# Swapping side chains on a minibinder for an HK97 gp10 family phage protein

The target is an HK97 gp10 family phage protein from Pseudodesulfovibrio senegalensis.

Target sequence: MHLGDNIMKMTTDINKALKQLNKAQRATERQLKKAMTKAAMQFEAESVKRSPIDEGHLQSSHRHKVEQNGSDTTAIVYIPTNSPASDYAIYMHEGTYTLGPTSLQKQGSVGVRVGKKYMERALLEEEDKIIATIVRELKRNLK

Starting minibinder: MTEEDLKRVFELIEDVMKKYNARIIRLYAKMPDGTFPVYLAVLYNGKFYFFDPEDADSPEEAAKAVIENFEEVVKEVEEE

This is the structural model for those sequences.
Amino acid sequence: MHLGDNIMKMTTDINKALKQLNKAQRATERQLKKAMTKAAMQFEAESVKRSPIDEGHLQSSHRHKVEQNGSDTTAIVYIPTNSPASDYAIYMHEGTYTLGPTSLQKQGSVGVRVGKKYMERALLEEEDKIIATIVRELKRNLK
Amino acid sequence: MTEEDLKRVFELIEDVMKKYNARIIRLYAKMPDGTFPVYLAVLYNGKFYFFDPEDADSPEEAAKAVIENFEEVVKEVEEE
Repeated sequence: MHLGDNIMKMTTDINKALKQLNKAQRATERQLKKAMTKAAMQFEAESVKRSPIDEGHLQSSHRHKVEQNGSDTTAIVYIPTNSPASDYAIYMHEGTYTLGPTSLQKQGSVGVRVGKKYMERALLEEEDKIIATIVRELKRNLK
Repeated sequence: MTEEDLKRVFELIEDVMKKYNARIIRLYAKMPDGTFPVYLAVLYNGKFYFFDPEDADSPEEAAKAVIENFEEVVKEVEEE
């Protein structure tokens, strides 16, 4: 066994390990983005389900996004501040009001309470299922 | 806990998570007038670890609790 052979093997092994680490890191970031996007879509759907309804403007104002910055992956479900529905969205989330007939019918159909704190309740009440979605999506591609 | 407090918690834990090659995962709501509670999880060693700093008196105490609990996870992983 020659010293040069050991040095070349060590160099090759180091380069291979660095390439595998970089490949795994890129795959993890892509997989995290996909998983968190599905989680955000699920959270958004549950908030929409719990939202009061008139003409559908509150429901259609829901958005989601996923941002990655360094080692941080953040999923956000939101209603844009520049949405025509933004003041209505705040009032329907925080305010006190009586459900109209369309919202009462929706409540009966969807099987969850429609109204106040619709987005907050979506996260809190569906927490385990949303987490399970993230775990399931990441397990598809983890070694 | 306010949005600014939550940002402070994340700033305080970031270096520790980077040290261990852990990934911070956040899921939160954002209404036009503010944000709602953040769900904090860390992906470390191929697993999720969930942390709940709700009862801390300050973002500094919350971050300390998260770091302490996470470092216990690291110790357990290293012992296996």

All structures and binding outcomes here are computed predictions, not measurements.

## Candidate 1: P32→L

With the starting design as the baseline, P32→L sharply lowers predicted affinity. The binder's P32 sits in a loop just past its first strand, against the target's I79, T81, S86 and I90. With leucine there, the complex has no reliable model. Proline restricts the backbone, so it probably shapes this loop as well as supplying a compact nonpolar surface.

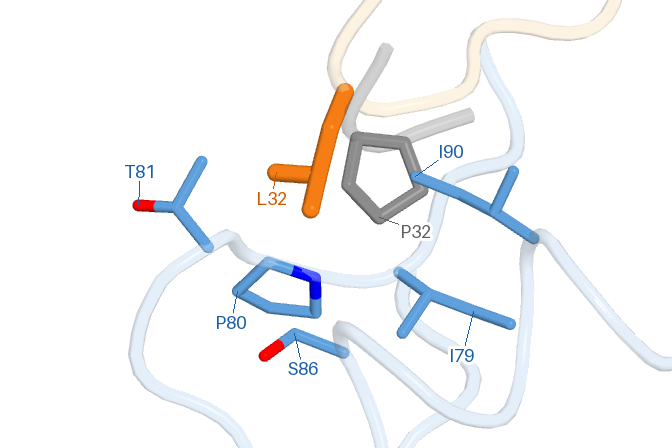
P32→L near the target's I79, T81, S86 and I90, with the old side chain gray, the new one orange and target residues blue. In every panel, a dashed line is a polar contact in that particular model; only those that persist from model to model count as bonds in the text.

## Candidate 2: R23→H and P32→I

Incorporating R23→H and P32→I is expected to reduce affinity greatly. On the binder's first strand, R23 forms a salt bridge with the target's E29 and rests against its L32 and S71. Histidine is shorter and mostly neutral, while isoleucine lacks proline's ring. Either loss could matter, and the variant's placement is too uncertain to separate them.

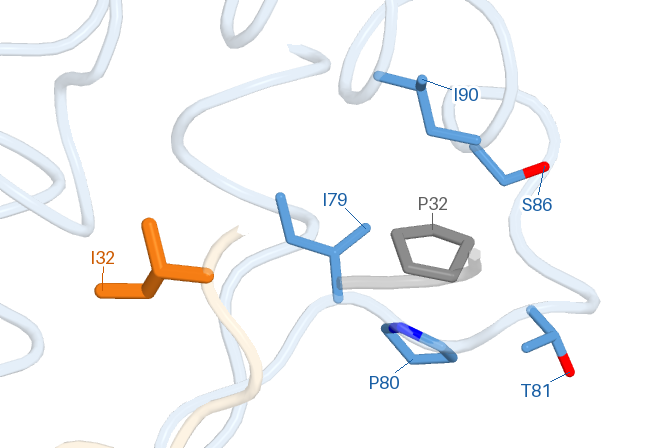
P32→I laid onto the earlier design's pose, near the target's I79, T81, S86 and I90.

## Candidate 3: R26→K and K30→L

Here R26→K with K30→L lowers predicted binding. Both positions lie on the binder's first strand, which pairs with a target strand: R26 makes backbone hydrogen bonds to the target's T73 and A75, and K30 to its V77 and I79. The arginine side chain also engages the target's D72 and T74. Lysine keeps that positive charge, and neither swap removes backbone groups, so the cause is unclear without a dependable structure.

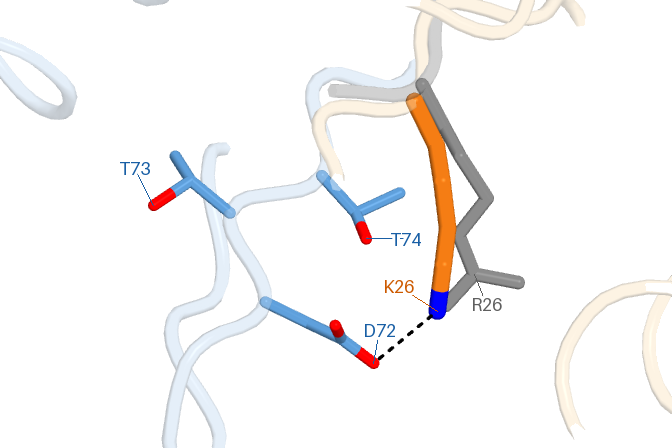
R26→K beside the target's D72, T73 and T74.

## Candidate 4: R26→S and P32→H

In the R26→S, P32→H variant, the binder's modelled hold on the target is much weaker. Serine cannot reproduce arginine's salt bridge to the target's D72, and histidine puts a larger, polar ring where proline meets the target's I79 and I90. No convincing arrangement emerges. Losing the proline may be enough, though serine's share is unknown.

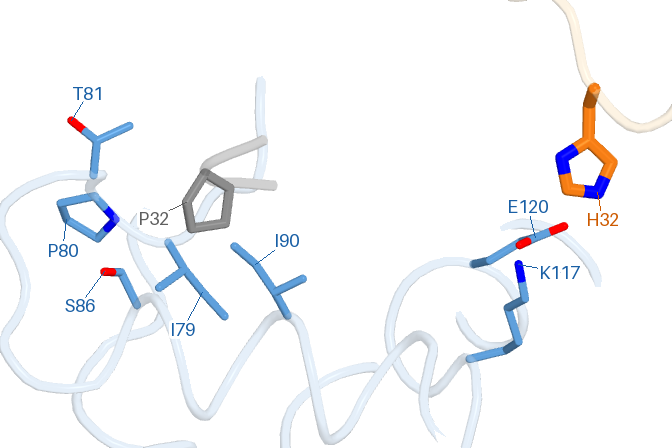
P32→H laid onto the earlier design's pose, among target residues including I79, S86, I90, K117 and E120.

## Candidate 5: K30→H

Following K30→H, predicted binding is reduced. The binder's K30 holds the end of the strand pairing through backbone bonds to the target's V77 and I79. Histidine could make those too, so the old contacts do not explain the drop, and the new ones are uncertain. Perhaps a long, flexible side chain is easier to accommodate here.

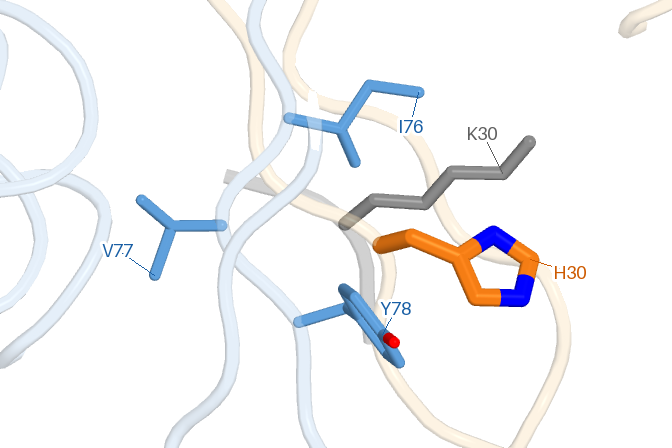
K30→H alongside the target's I76, V77 and Y78.

## Candidate 6: L27→H

The L27→H variant is predicted to be a far worse binder than the best design so far. From the binder's first strand, L27 points into a hydrophobic patch formed by the target's F43, A75 and L123. The histidine variant cannot be placed with confidence. Burying its polar nitrogens there would probably cost hydration with little in return.

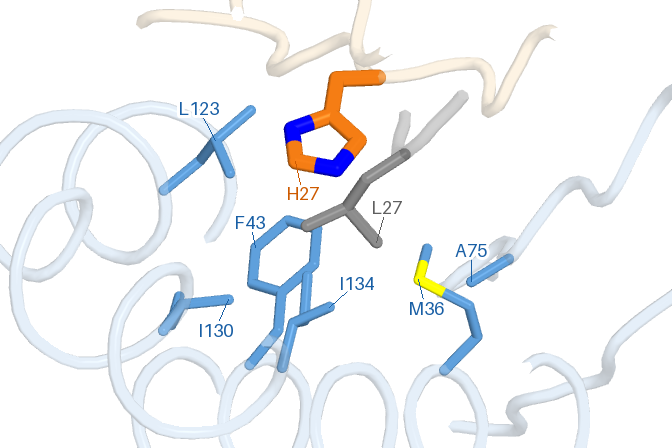
L27→H laid onto the earlier design's pose, with the target's M36, F43, A75, L123, I130 and I134.

## Candidate 7: R26→Y

Against the best design so far, R26→Y lowers predicted affinity. Tyrosine gives up the charge that the binder's R26 pairs with the target's D72 and brings a broad, rigid ring next to its T74. The ring may fit poorly beside the paired strands, but there is no trustworthy geometry to confirm that.

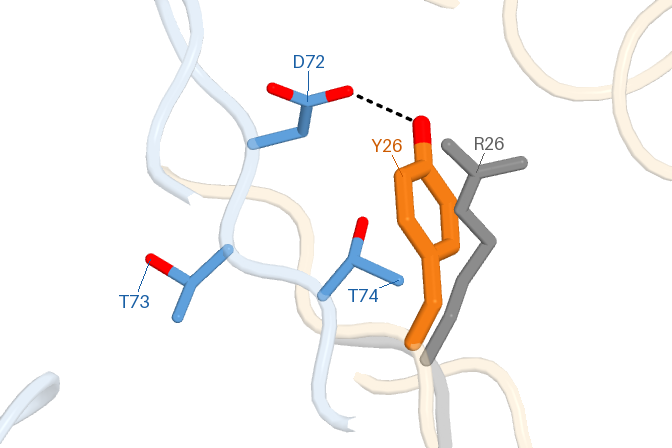
R26→Y next to the target's D72, T73 and T74.

## Candidate 8: F48→L

Incorporating F48→L is expected to boost affinity. On the binder's third strand, F48 lies against I134, V135 and L138 of a target helix. Leucine keeps I134 and L138 but lets go of V135, and the binder's L27 loses the target's L123. The contacts offer no obvious source for the gain; a smaller hydrophobic group may simply seat more easily. This becomes the best design so far.

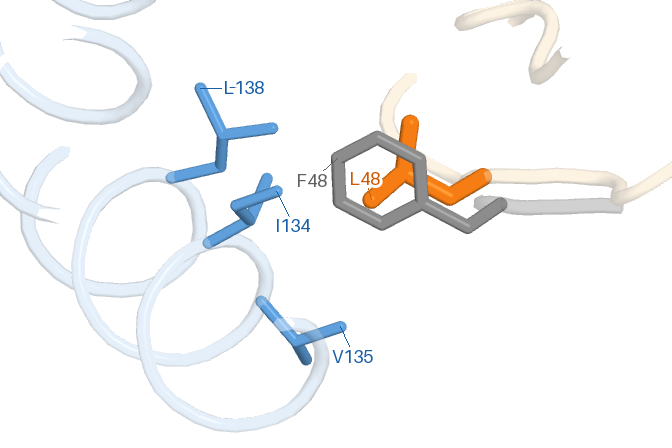
F48→L against the target's I134, V135 and L138.

## Candidate 9: L27→G and P32→G

Here L27→G with P32→G lowers predicted binding steeply. Glycine strips away the binder's leucine contact with the target's F43 and A75, along with its proline contact around the target's I79 and I90. It also loosens the backbone in both strand and loop. No well-defined complex remains, and both swaps plausibly contribute.

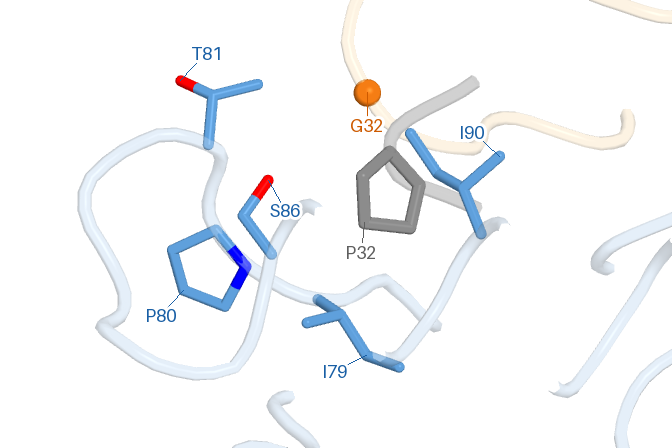
P32→G near the target's I79, P80, T81, S86 and I90.

## Candidate 10: Y28→W and L48→R

In the Y28→W, L48→R variant, the predicted hold on the target is far weaker. The binder's Y28 lies over the target's T74 and I76, with its backbone bonded to A75 and V77. Tryptophan needs more room there, while arginine brings a charge to the target's hydrophobic I134 and L138. Either could disrupt the fit, and the model is too uncertain to say which.

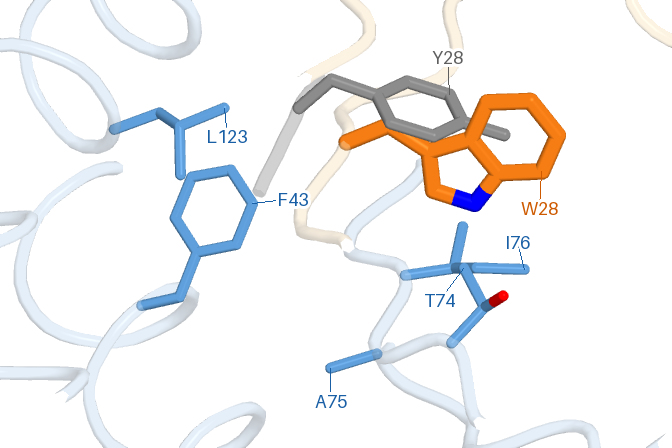
Y28→W with the target's F43, T74, A75, I76 and L123.

## Candidate 11: R26→N

Following R26→N, predicted binding is enhanced. Asparagine keeps the backbone bonds to the target's T73 and A75 and still touches T74, but loses the hydrogen bond to T74 and the salt bridge to D72. That bridge is evidently dispensable. Meanwhile, the binder's first helix gains contacts, F10 with the target's D72 and E14 with its G70 and S71, although the binder's L48 loses the target's I134. The shorter side chain may let that helix approach. N26 is carried forward.

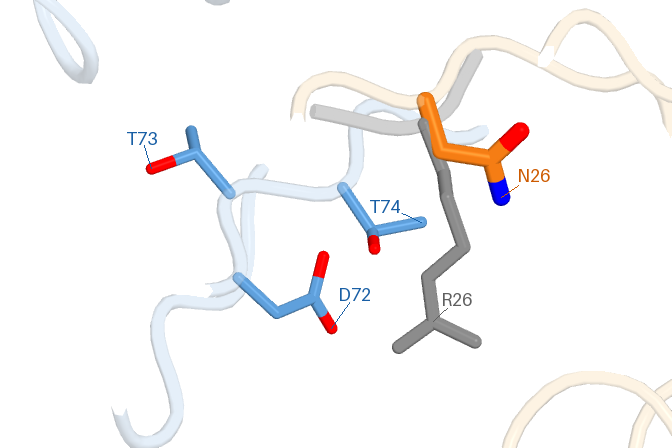
R26→N beside the target's D72, T73 and T74.

## Candidate 12: A29→V and L48→E

The A29→V, L48→E variant is modelled as a much worse binder than the best design so far. The binder's A29, on the first strand, tucks against the target's F43 and M119, where valine could be crowded. Its L48 only grazes the target's I134 and V135 in this model, but glutamate would still put a charge beside a nonpolar surface. With no credible bound structure, both remain suspects.

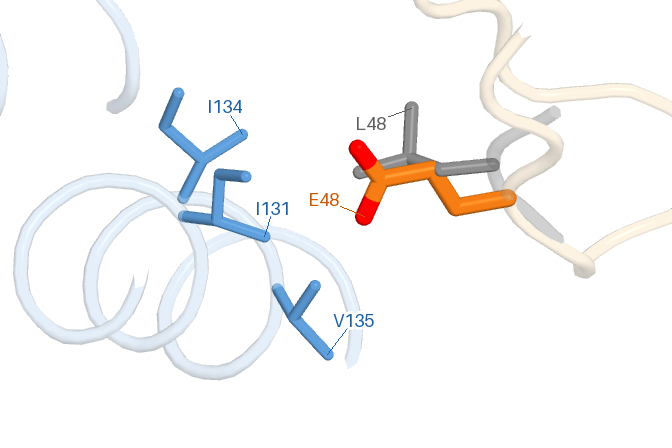
L48→E laid onto the earlier design's pose, near the target's I131, I134 and V135.

## Candidate 13: F36→Y

With the best design so far as the baseline, F36→Y lowers predicted affinity. Either ring, projecting from a binder loop, rests on the target's H93. The added hydroxyl finds no hydrogen bond to the target, and the binder's R23 slips off the target's S71. These small changes do not clearly account for the loss.

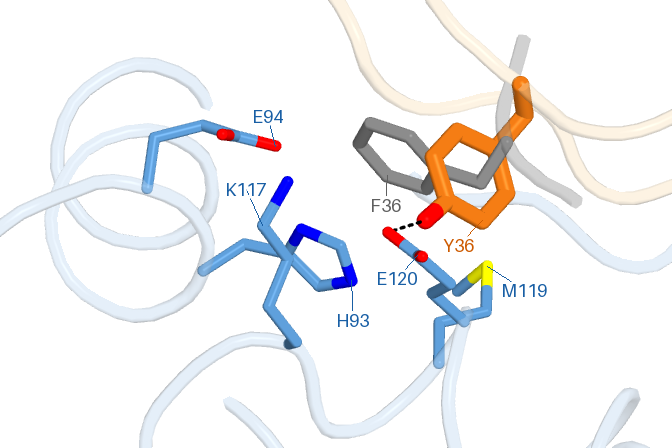
F36→Y near the target's H93, E94, K117, M119 and E120.

## Candidate 14: E14→N

Incorporating E14→N is expected to reduce affinity. From the binder's first helix, E14 hydrogen-bonds to the target's S71 and lies against its G70 and S71. Asparagine preserves the bonds but not the packing, perhaps because it is shorter. Farther away, the binder's L27 loses the target's L123, and its P37 loses the target's E120 and L124.

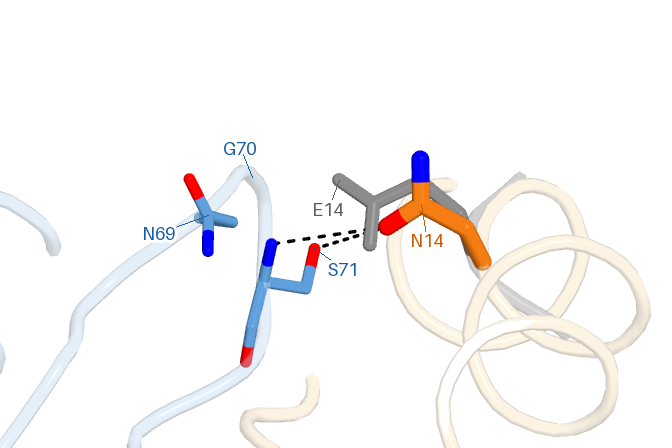
E14→N beside the target's N69, G70 and S71.

## Candidate 15: F10→L and V38→L

Here F10→L with V38→L raises predicted binding. At position 10 on the binder's first helix, leucine touches the target's D72 just as phenylalanine does. Position 38, on the second strand, has no consistent target contact either way, and the binder's R23 loses the target's S71. The contacts leave the gain unexplained; better packing within the binder is one possibility. Both swaps are kept.

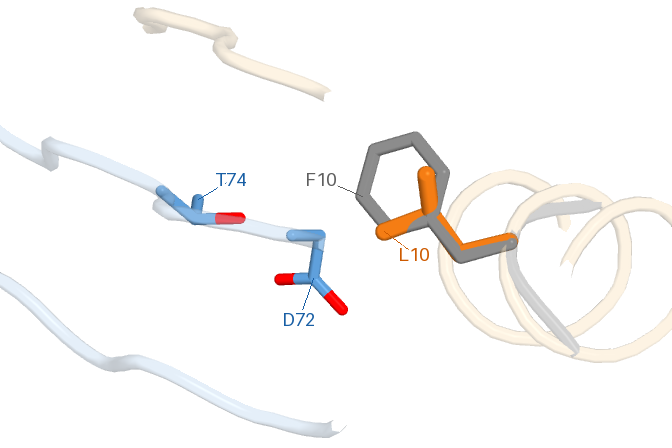
F10→L near the target's D72 and T74, with the old binder laid onto the new pose.

## Candidate 16: I25→L and Y39→L

In the I25→L, Y39→L variant, the modelled hold on the target is stronger. On the binder's first strand, L25 keeps the target's M36 and trades its I134 for L32. On the second, L39 gives up tyrosine's hydrogen bond to the target's E127 but still touches that residue, and trades L123 for I131. The binder's L27 and P37 also lose the target's L123, and its L48 loses the target's L18. Leucine may suit these largely nonpolar helical surfaces better, though neither swap can be credited alone. Both go forward.

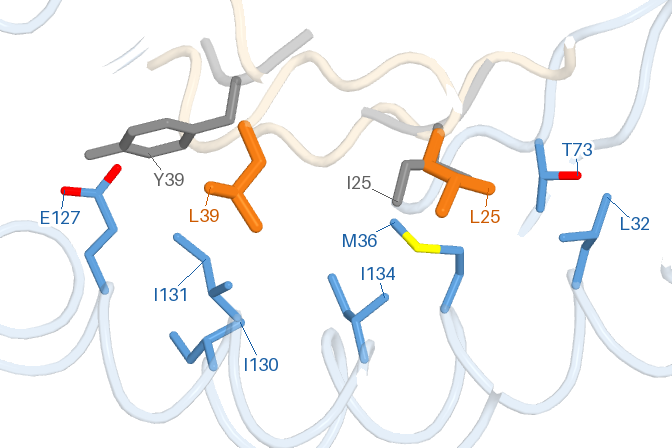
I25→L and Y39→L among target residues including L32, M36, E127, I131 and I134.

## Candidate 17: L48→K

Following L48→K, predicted binding is greatly reduced. The binder's L48 leans on the target's L138, and with lysine the complex no longer models convincingly. This swap stands alone, and it echoes the arginine and glutamate variants. The likely lesson is that this hydrophobic stretch of target helix tolerates a nearby charge poorly.

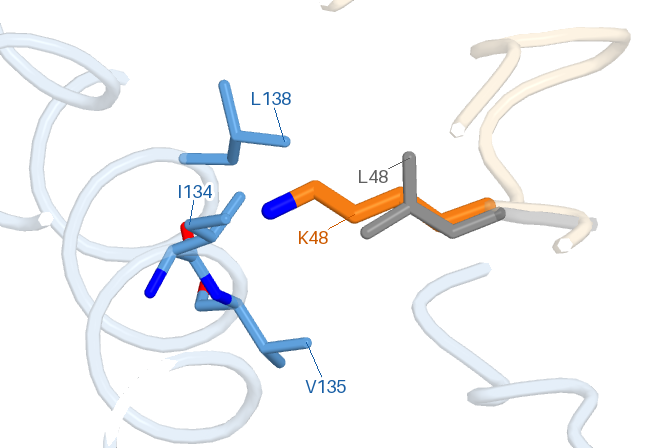
L48→K laid onto the earlier design's pose, near the target's I134, V135 and L138.

## Candidate 18: L10→F and E14→R

The L10→F, E14→R variant is predicted to be a better binder than the best design so far. R14 leaves glutamate's contacts with the target's G70 and S71 and forms a salt bridge with its D72, which the restored F10 only brushes. The binder's N26 gains a hydrogen bond to the target's T74, and its K30 meets the target's I76 while nearing the like-charged K65. The binder's K30 and M31 lose the target's I79, and its A29 loses the target's M119. The salt bridge is an appealing explanation, but the swaps are not tested separately. Both are kept.

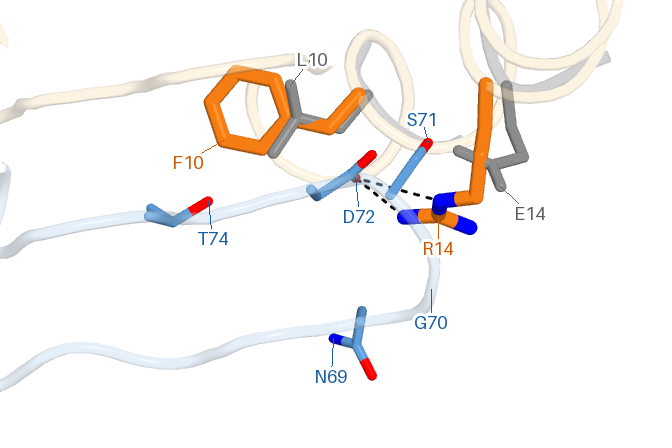
E14→R and L10→F near the target's N69, G70, S71, D72 and T74.

## The final design

Candidate 18 is the best overall, with a confidently modelled interface and far stronger predicted binding than the start. It carries E14→R, I25→L, R26→N, V38→L, Y39→L and F48→L, with position 10 back to phenylalanine.

Final sequence: MTEEDLKRVFELIRDVMKKYNARILNLYAKMPDGTFPLLLAVLYNGKLYFFDPEDADSPEEAAKAVIENFEEVVKEVEEE

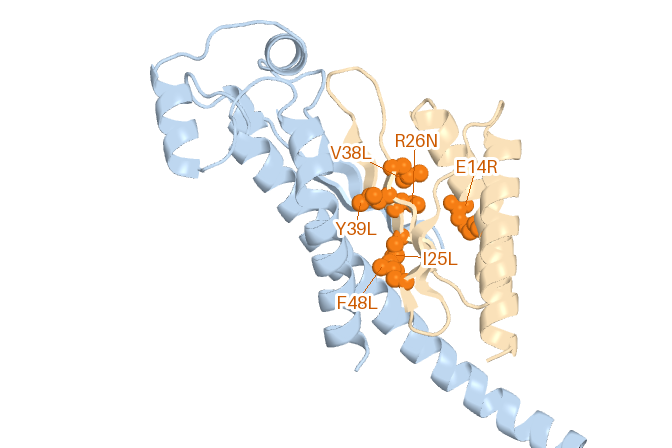
The whole final complex, with the target pale blue, the binder pale orange and side chains that differ from the start as orange spheres.

## What this target wants

The predictions favor a binder strand that pairs with the target from S71 to V77, through the backbone of binder residues I24, N26, Y28 and K30. Between them, nonpolar side chains meet the target's helices: L25 on L32 and M36, L27 on A40 and F43, and the small A29 on F43. The loop that follows does best with proline at 32, which finally rests on the target's I90, H93 and M119, beside the binder's M31 on the target's M119 and L123.

Along the target's last helix, the models favor hydrophobic side chains, with the binder's L39 against E127, F50 against I131 and L48 against L138. Charge belongs where it has a partner, as with the binder's R23 and the target's E29, or R14 and D72. At binder position 26, compact, polar asparagine outperforms both arginine and tyrosine.

The predictions argue most strongly against replacing the binder's P32, putting histidine or perhaps other polar groups at 27, and placing a charge at 48. Histidine at 30, tyrosine at 36 and asparagine at 14 also carry a predicted cost.